User: The target is a DUF3846 domain-containing protein from Ruminococcus sp.: MNSEQFALLRIPSYGRMQMIPLTEKDVSERMLAGLLETDVTERMRVPAVPDSFPPDAVLCYFIDARGGERELPVNFIGTCFYHTGCPIYGDLILAICAQDSDLAAISGFTAEQYQTLADWLTEQFGSYLDRPENLS

The starting minibinder is: DEFERVLDEFADELIERYFADSDEDSPKVRRRKRLAYRFARIYIRNIIKAYKDEDDDDDVLESLKDSLERFIPVLMEFLDRIFPAQ

A model of the two together, with the target as the first chain:
Amino acid sequence: MNSEQFALLRIPSYGRMQMIPLTEKDVSERMLAGLLETDVTERMRVPAVPDSFPPDAVLCYFIDARGGERELPVNFIGTCFYHTGCPIYGDLILAICAQDSDLAAISGFTAEQYQTLADWLTEQFGSYLDRPENLS
Amino acid sequence: DEFERVLDEFADELIERYFADSDEDSPKVRRRKRLAYRFARIYIRNIIKAYKDEDDDDDVLESLKDSLERFIPVLMEFLDRIFPAQ
Repeated sequence: MNSEQFALLRIPSYGRMQMIPLTEKDVSERMLAGLLETDVTERMRVPAVPDSFPPDAVLCYFIDARGGERELPVNFIGTCFYHTGCPIYGDLILAICAQDSDLAAISGFTAEQYQTLADWLTEQFGSYLDRPENLS
Repeated sequence: DEFERVLDEFADELIERYFADSDEDSPKVRRRKRLAYRFARIYIRNIIKAYKDEDDDDDVLESLKDSLERFIPVLMEFLDRIFPAQ
């Protein structure tokens, strides 16, 4: 991925992180809803960002708002970022938000930001992203 | 700082309860217990950071303890799935 391309980071409930390439920086909620195979998404703030991110960056993940109702699998990593301790269901799609608001503009990660984020997640959760049934 | 210490101690108590009937000499059990402590610390850091955007009082600490109590079972189910006791 070159420095002028953008991507989203997907964390499935089971399996490895996935890069979703973008043709442009700006991300619509319609795009996210399509990726999550839902017509209603929910925006959740990640309470921390990697040290090298801009200090005003707001890191968010997006989920299927009906994931619990649909009995999607619990996402442990999403639950780790949720301050209530209640389970988060289904795949997460991580993105940058302009501010901590449901109306804030959504953007993808630059190549450098994506790599920094992936390394930050791997440092915390890496050995557990390679579940026993997924090990080669 | 003080919230972190209290939450760390509370998580230790909850985790010890989950492992109370486990074979503490088992390497698999010890690894799972070590991972439980590690993930609990990660979670505690996250909820403290999330809460610093809200007013600080004694009800805050109780709310964080409630969150931790809800999180620990999720953590244990996750560990059971990826690191079965058997």

Where do they meet?

Model: The binder's second and third helices cover the target's helical residues Phe76, Cys80, Phe125 and Tyr128, plus loops around Pro47 and from Tyr82 to Pro87. All structures and binding outcomes here are computed, not measured.

User: Binder Phe39, on helix 2, rests against target Phe76, Phe125 and Tyr128. What's F39H likely to do to binding?

Model: Likely diminish it greatly. Histidine hydrogen-bonds to target Tyr128 but loses Phe125. This aromatic cluster probably prefers a nonpolar ring.

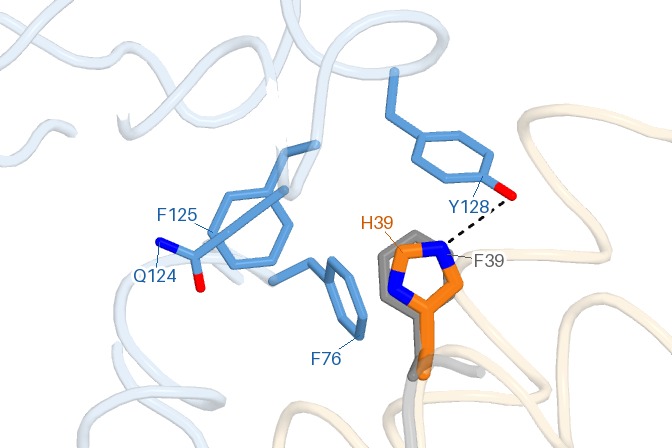
F39H, old side chain gray and new orange, with target Phe76, Phe125 and Tyr128 in blue. These views use one predicted model apiece and draw its polar contacts as dashes; the description keeps to bonds found in a majority of the models.

User: Binder Ser67, on helix 3, hydrogen-bonds to the target backbone at His83 and Thr84. Does S67N help or hurt?

Model: It hurts predicted binding. Asparagine keeps only the His83 bond, perhaps because it fits this loop less neatly than a short hydroxyl.

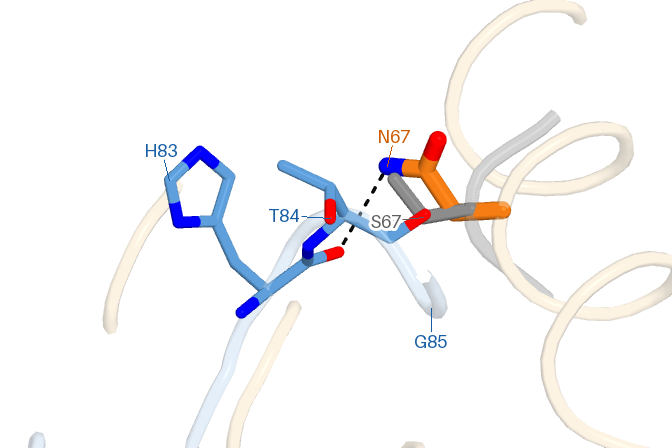
S67N beside target His83, Thr84 and Gly85.

User: Binder Arg81 touches target Tyr14. Is R81L a gain or a loss?

Model: A predicted wash. Leucine keeps that contact, so the charge seems dispensable.

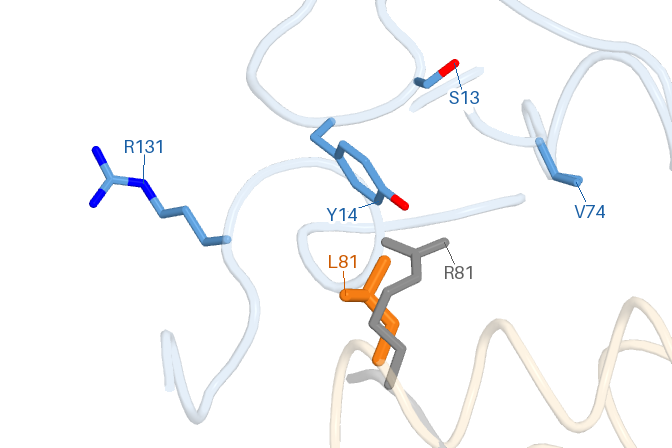
R81L beside target Ser13 and Tyr14.

User: Binder loop residue Asp53 grazes target Arg45. Does D53I improve on the current lead?

Model: No, modelled binding is on a par. Isoleucine makes no lasting contact, suggesting the aspartate adds little.

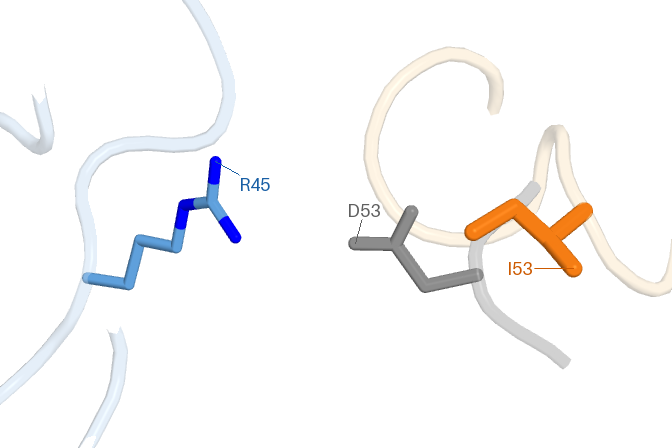
D53I beside target Arg45.

User: Binder Arg70 bonds to target Thr84's backbone and touches Gly85. Binder Leu75 and Phe78 meet target Phe76, the latter also Tyr128. How would you classify R70Q with L75F and F78Y?

Model: Strongly affinity-reducing, by prediction. No reliable binding arrangement emerges, so contacts cannot identify a culprit.

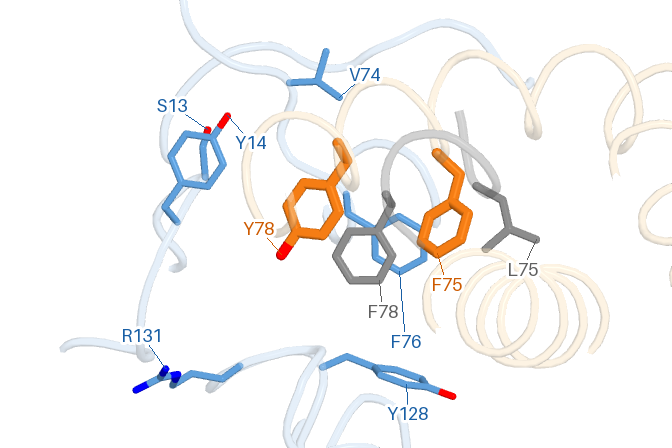
F78Y and L75F beside target Phe76 and Tyr128.

User: Binder Arg38 bonds to the target backbone at Glu123 and Gln124, as binder Ser67 does at His83 and Thr84. Binder Phe71 covers target Phe76, Thr79 and Cys80. What are R38A, S67F and F71Y likely to do together?

Model: Likely diminish binding sharply. The candidate cannot be placed with confidence. Removing two hydrogen-bonding side chains while adding a hydroxyl at a nonpolar contact may explain it.

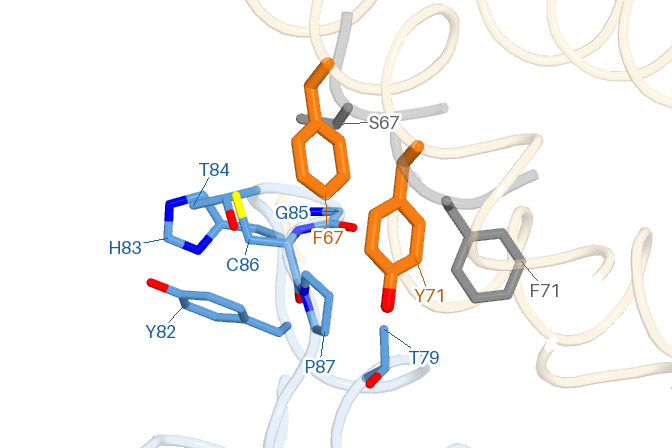
F71Y and S67F laid onto the earlier pose, beside target Thr79, His83 and Thr84.

User: Binder Tyr43, on helix 2, touches target Cys80 and bonds to the backbone of Tyr82, His83 and Gly85. Does Y43R help or hurt?

Model: It hurts, as modelled. Arginine bonds to the target backbone at Thr79, Cys80, Tyr82 and His83, but binder Asn46 loses its bond to Cys80. The broad guanidinium group may disturb its neighbor.

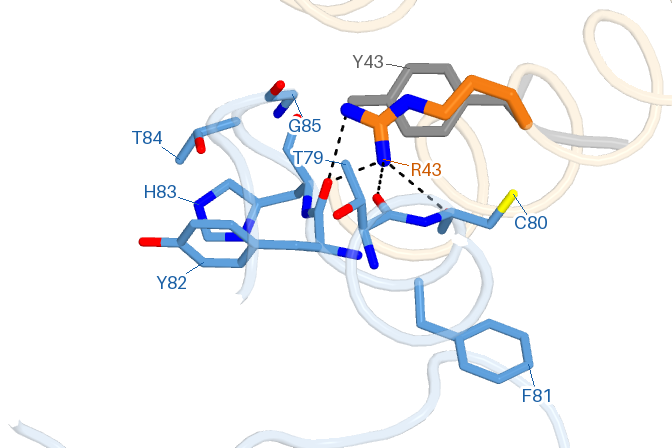
Y43R beside target Thr79, Cys80, Tyr82 and His83.

User: Is Y43K, replacing that same tyrosine, a gain or a loss?

Model: A predicted gain, making this the current lead. Lysine still touches target Cys80 and bonds to the backbone of Thr79, Tyr82 and Thr84, although binder Ser67 and Arg70 each lose a loop bond. Its compact ammonium group probably suits the carbonyls where the target helix ends. Arginine's result suggests that charge alone is insufficient.

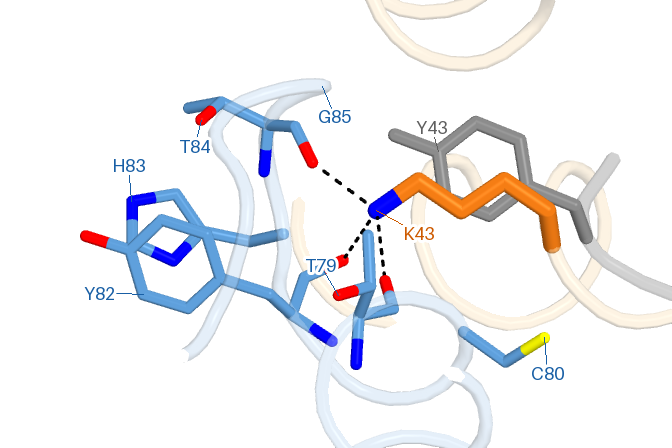
Y43K beside target Thr79, Tyr82 and Thr84.

User: Alongside that lysine, binder Phe78 touches target Phe76, and binder Arg81 target Tyr14. Does K43W with F78L and R81Q improve on the current lead?

Model: No, predicted binding declines steeply, with no dependable pose. Tryptophan cannot reproduce lysine's bonding, though the other substitutions may contribute.

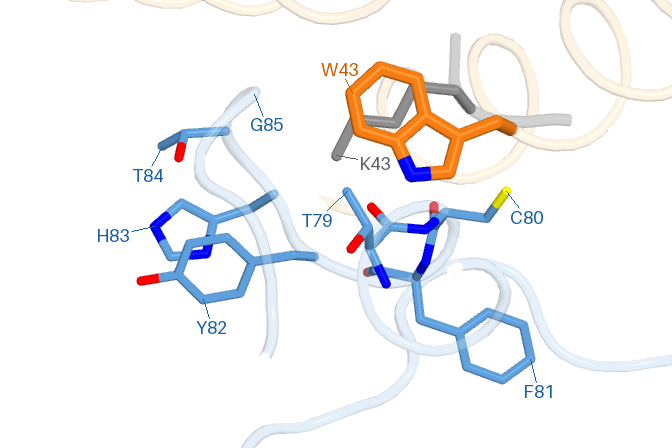
K43W laid onto the earlier pose, beside target Thr79, Tyr82 and Thr84.

User: Binder Ile42 meets target Gln124 and Phe125, binder Arg45 grazes target Ala48, and binder Phe78 meets target Phe76. How would you classify I42L, R45I and F78L together?

Model: Strongly affinity-reducing in the prediction, which finds no convincing placement. F78L recurs from the previous candidate, making it suspect, but it is not isolated.

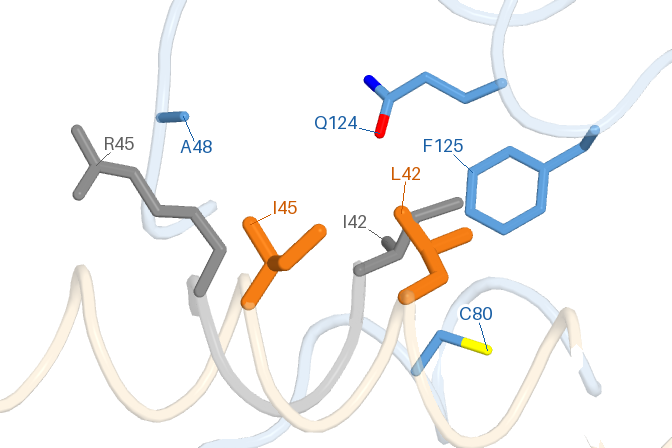
I42L and R45I beside target Ala48, Gln124 and Phe125.

User: Binder Phe39 still contacts target Phe76, Phe125 and Tyr128. What's F39V likely to do?

Model: Likely diminish binding greatly, leaving the pose uncertain. Valine is nonpolar but short. Taken with histidine's result, this suggests the site needs both reach and hydrophobicity.

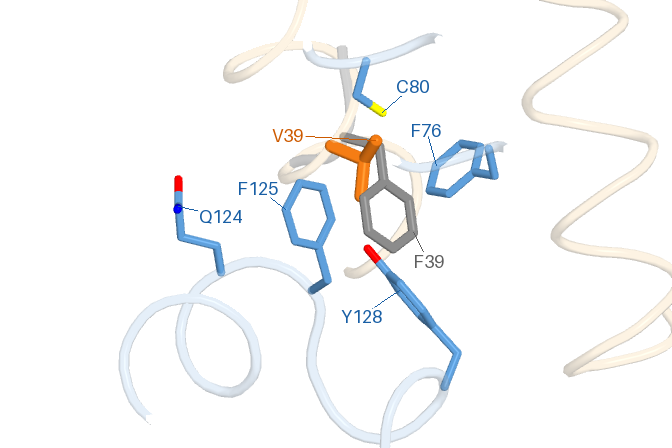
F39V beside target Phe76, Phe125 and Tyr128.

User: Binder Arg31 has no stable target contact, binder Lys49 touches target Pro47 and Ala48, and binder Val74 target Thr79 and Pro87. Does combining R31E, K49A and V74Y help or hurt?

Model: It helps predicted binding, and all three join Y43K in the current lead. Binder Glu31 stays off the interface, Ala49 keeps lysine's contacts, and Tyr74 lies against target Pro87. Aromatic rings often pair well with proline, and alanine favors helices, but no single substitution can take the credit.

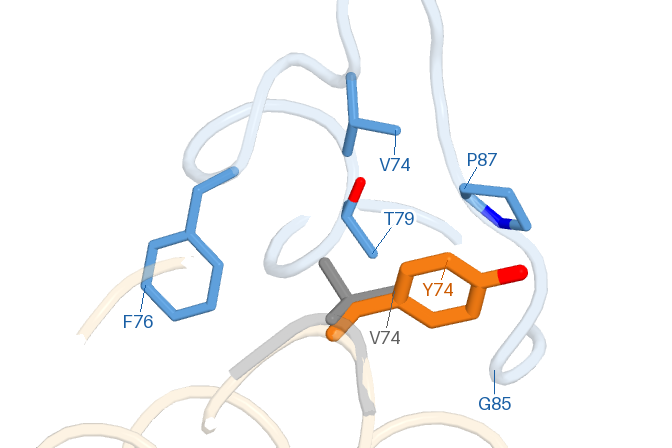
Binder V74Y beside target Thr79 and Pro87.

User: Binder Ile42 still meets target Gln124 and Phe125. Is I42P a gain or a loss?

Model: Seemingly neither, as computed. Proline touches target Cys80 and Phe125, while binder Arg38 loses its bond to target Glu123. Proline usually strains helices, and the contacts do not explain this tolerance.

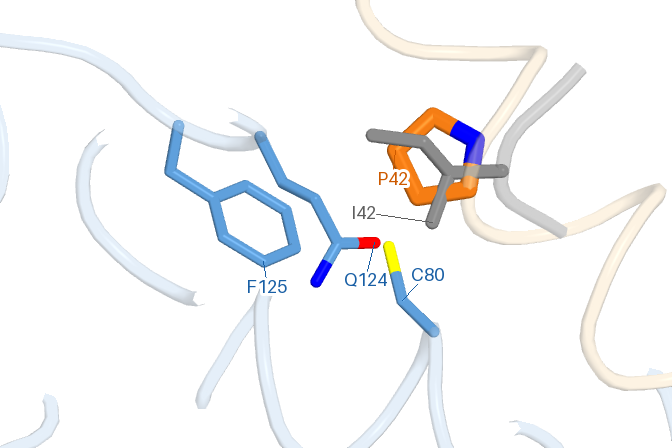
I42P beside target Cys80, Gln124 and Phe125.

User: Binder Ile47 skims target Tyr82 and His83, binder Ser67 touches target Thr84, and binder Ile82 target Tyr128. Do I47L, S67G and I82L improve on the current lead?

Model: No, expected binding is comparable. Binder Leu47 reaches target Thr84, Gly67 grazes target Gly85, and Leu82 retains target Tyr128. A salt bridge appears between binder Asp53 and target Arg45, without evident net benefit.

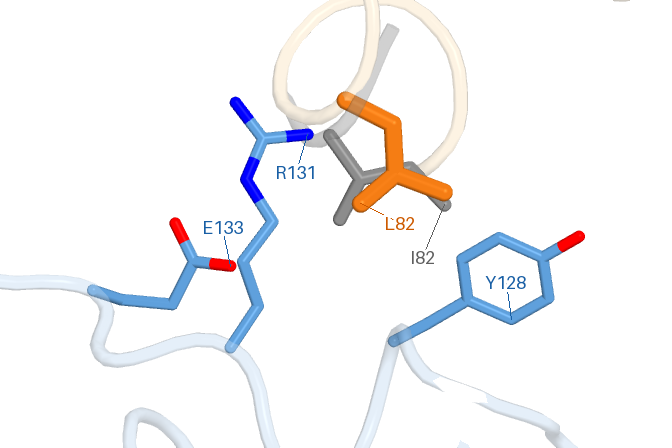
I82L beside target Tyr128, Arg131 and Glu133.

User: Binder Val6, on helix 1, lacks steady target contact, binder Arg70 lies along target Gly85 and Cys86, and binder Ile82 meets target Tyr128. How would you classify V6I, R70G and I82L?

Model: Neutral, by prediction. Binder Ile6 remains uninvolved, while Gly70 and Leu82 only brush the target, suggesting that the weakened contacts are secondary.

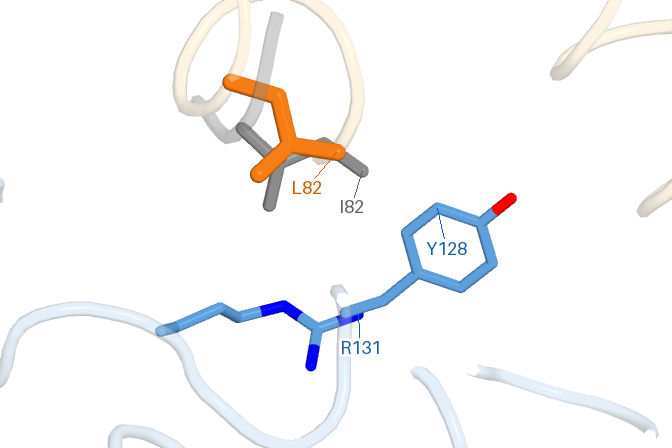
I82L beside target Tyr128 and Arg131.

User: Binder Leu35 now lacks steady contact, while binder Phe78 and Ile82 share target Tyr128, with Phe78 also on target Phe76. What are L35N, F78Y and I82P likely to do?

Model: Likely diminish binding substantially. Binder Asn35 bonds to target Ser127, but Tyr78 loses target Phe76 and Pro82 leaves target Tyr128. Looser aromatic packing is a plausible cause, though the effects cannot be separated.

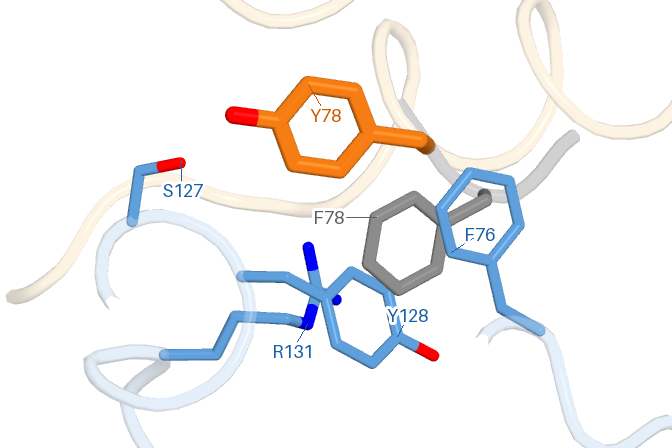
F78Y beside target Phe76, Ser127 and Tyr128.

User: Binder Ala49 touches target Pro47 and Ala48, binder Arg70 target Gly85 and Cys86, and binder Phe71 target Phe76, Thr79 and Cys80. Do A49I, R70M and F71L help or hurt?

Model: They hurt modelled binding badly. The new residues retain only target Pro47, Gly85 and Phe76, respectively, and binder Asn46 loses its packing against target Cys80 and Phe81. Together they probably loosen the interface's center.

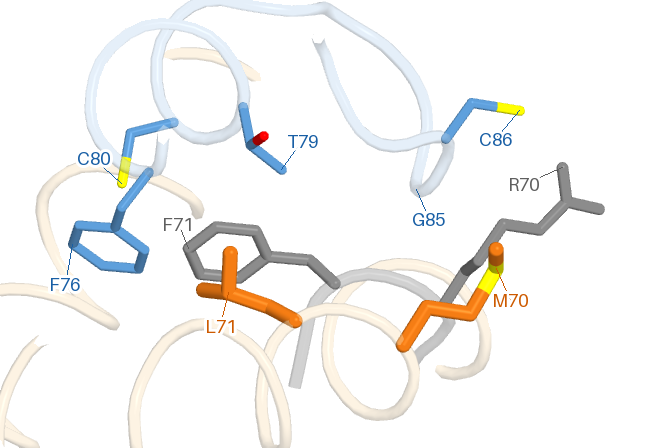
F71L and R70M beside target Phe76, Cys80 and Gly85.

User: Binder Arg38 bonds to the target backbone at Glu123 and Gln124. Is R38K a gain or a loss?

Model: A wash for predicted binding. Lysine keeps only the Gln124 bond, which appears sufficient.

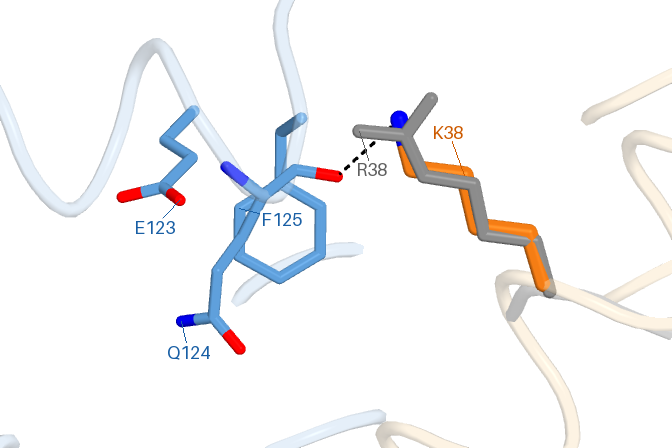
R38K beside target Glu123 and Gln124.

User: Which design comes out best overall?

Model: The one carrying R31E, Y43K, K49A and V74Y, predicted to bind far better than the start, with a confidently modelled interface: DEFERVLDEFADELIERYFADSDEDSPKVRERKRLAYRFARIKIRNIIAAYKDEDDDDDVLESLKDSLERFIPYLMEFLDRIFPAQ

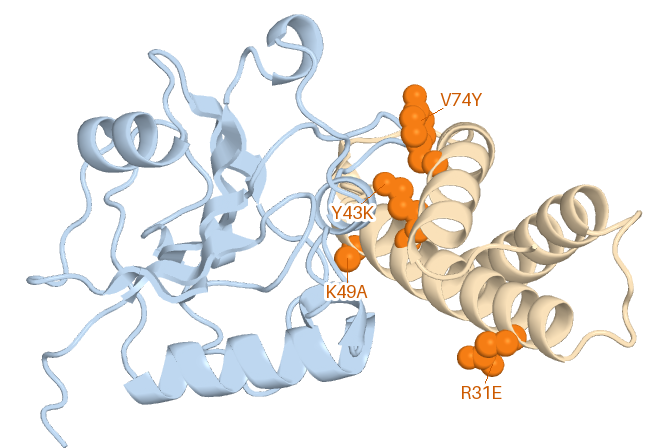
The final complex, target pale blue and binder pale orange, with substituted side chains as orange spheres.

User: What does this target want from a binder?

Model: The predictions favor nonpolar aromatic rings against target Phe76, Cys80, Phe125 and Tyr128. The case is clearest for binder Phe39, while support for Phe71 and Phe78 comes only from combined substitutions. They also favor lysine at binder position 43 to hydrogen-bond with the target backbone, and accept arginine or lysine at 38. Binder Ala49 by target Pro47 and Tyr74 on target Pro87 are favored as a set with binder Glu31.

Binder positions 53, 70, 81 and 82 tolerate some change. The predictions argue against histidine or valine at 39, arginine at 43, asparagine at 67, and combinations that shrink or add a hydroxyl to the rings at 71 and 78.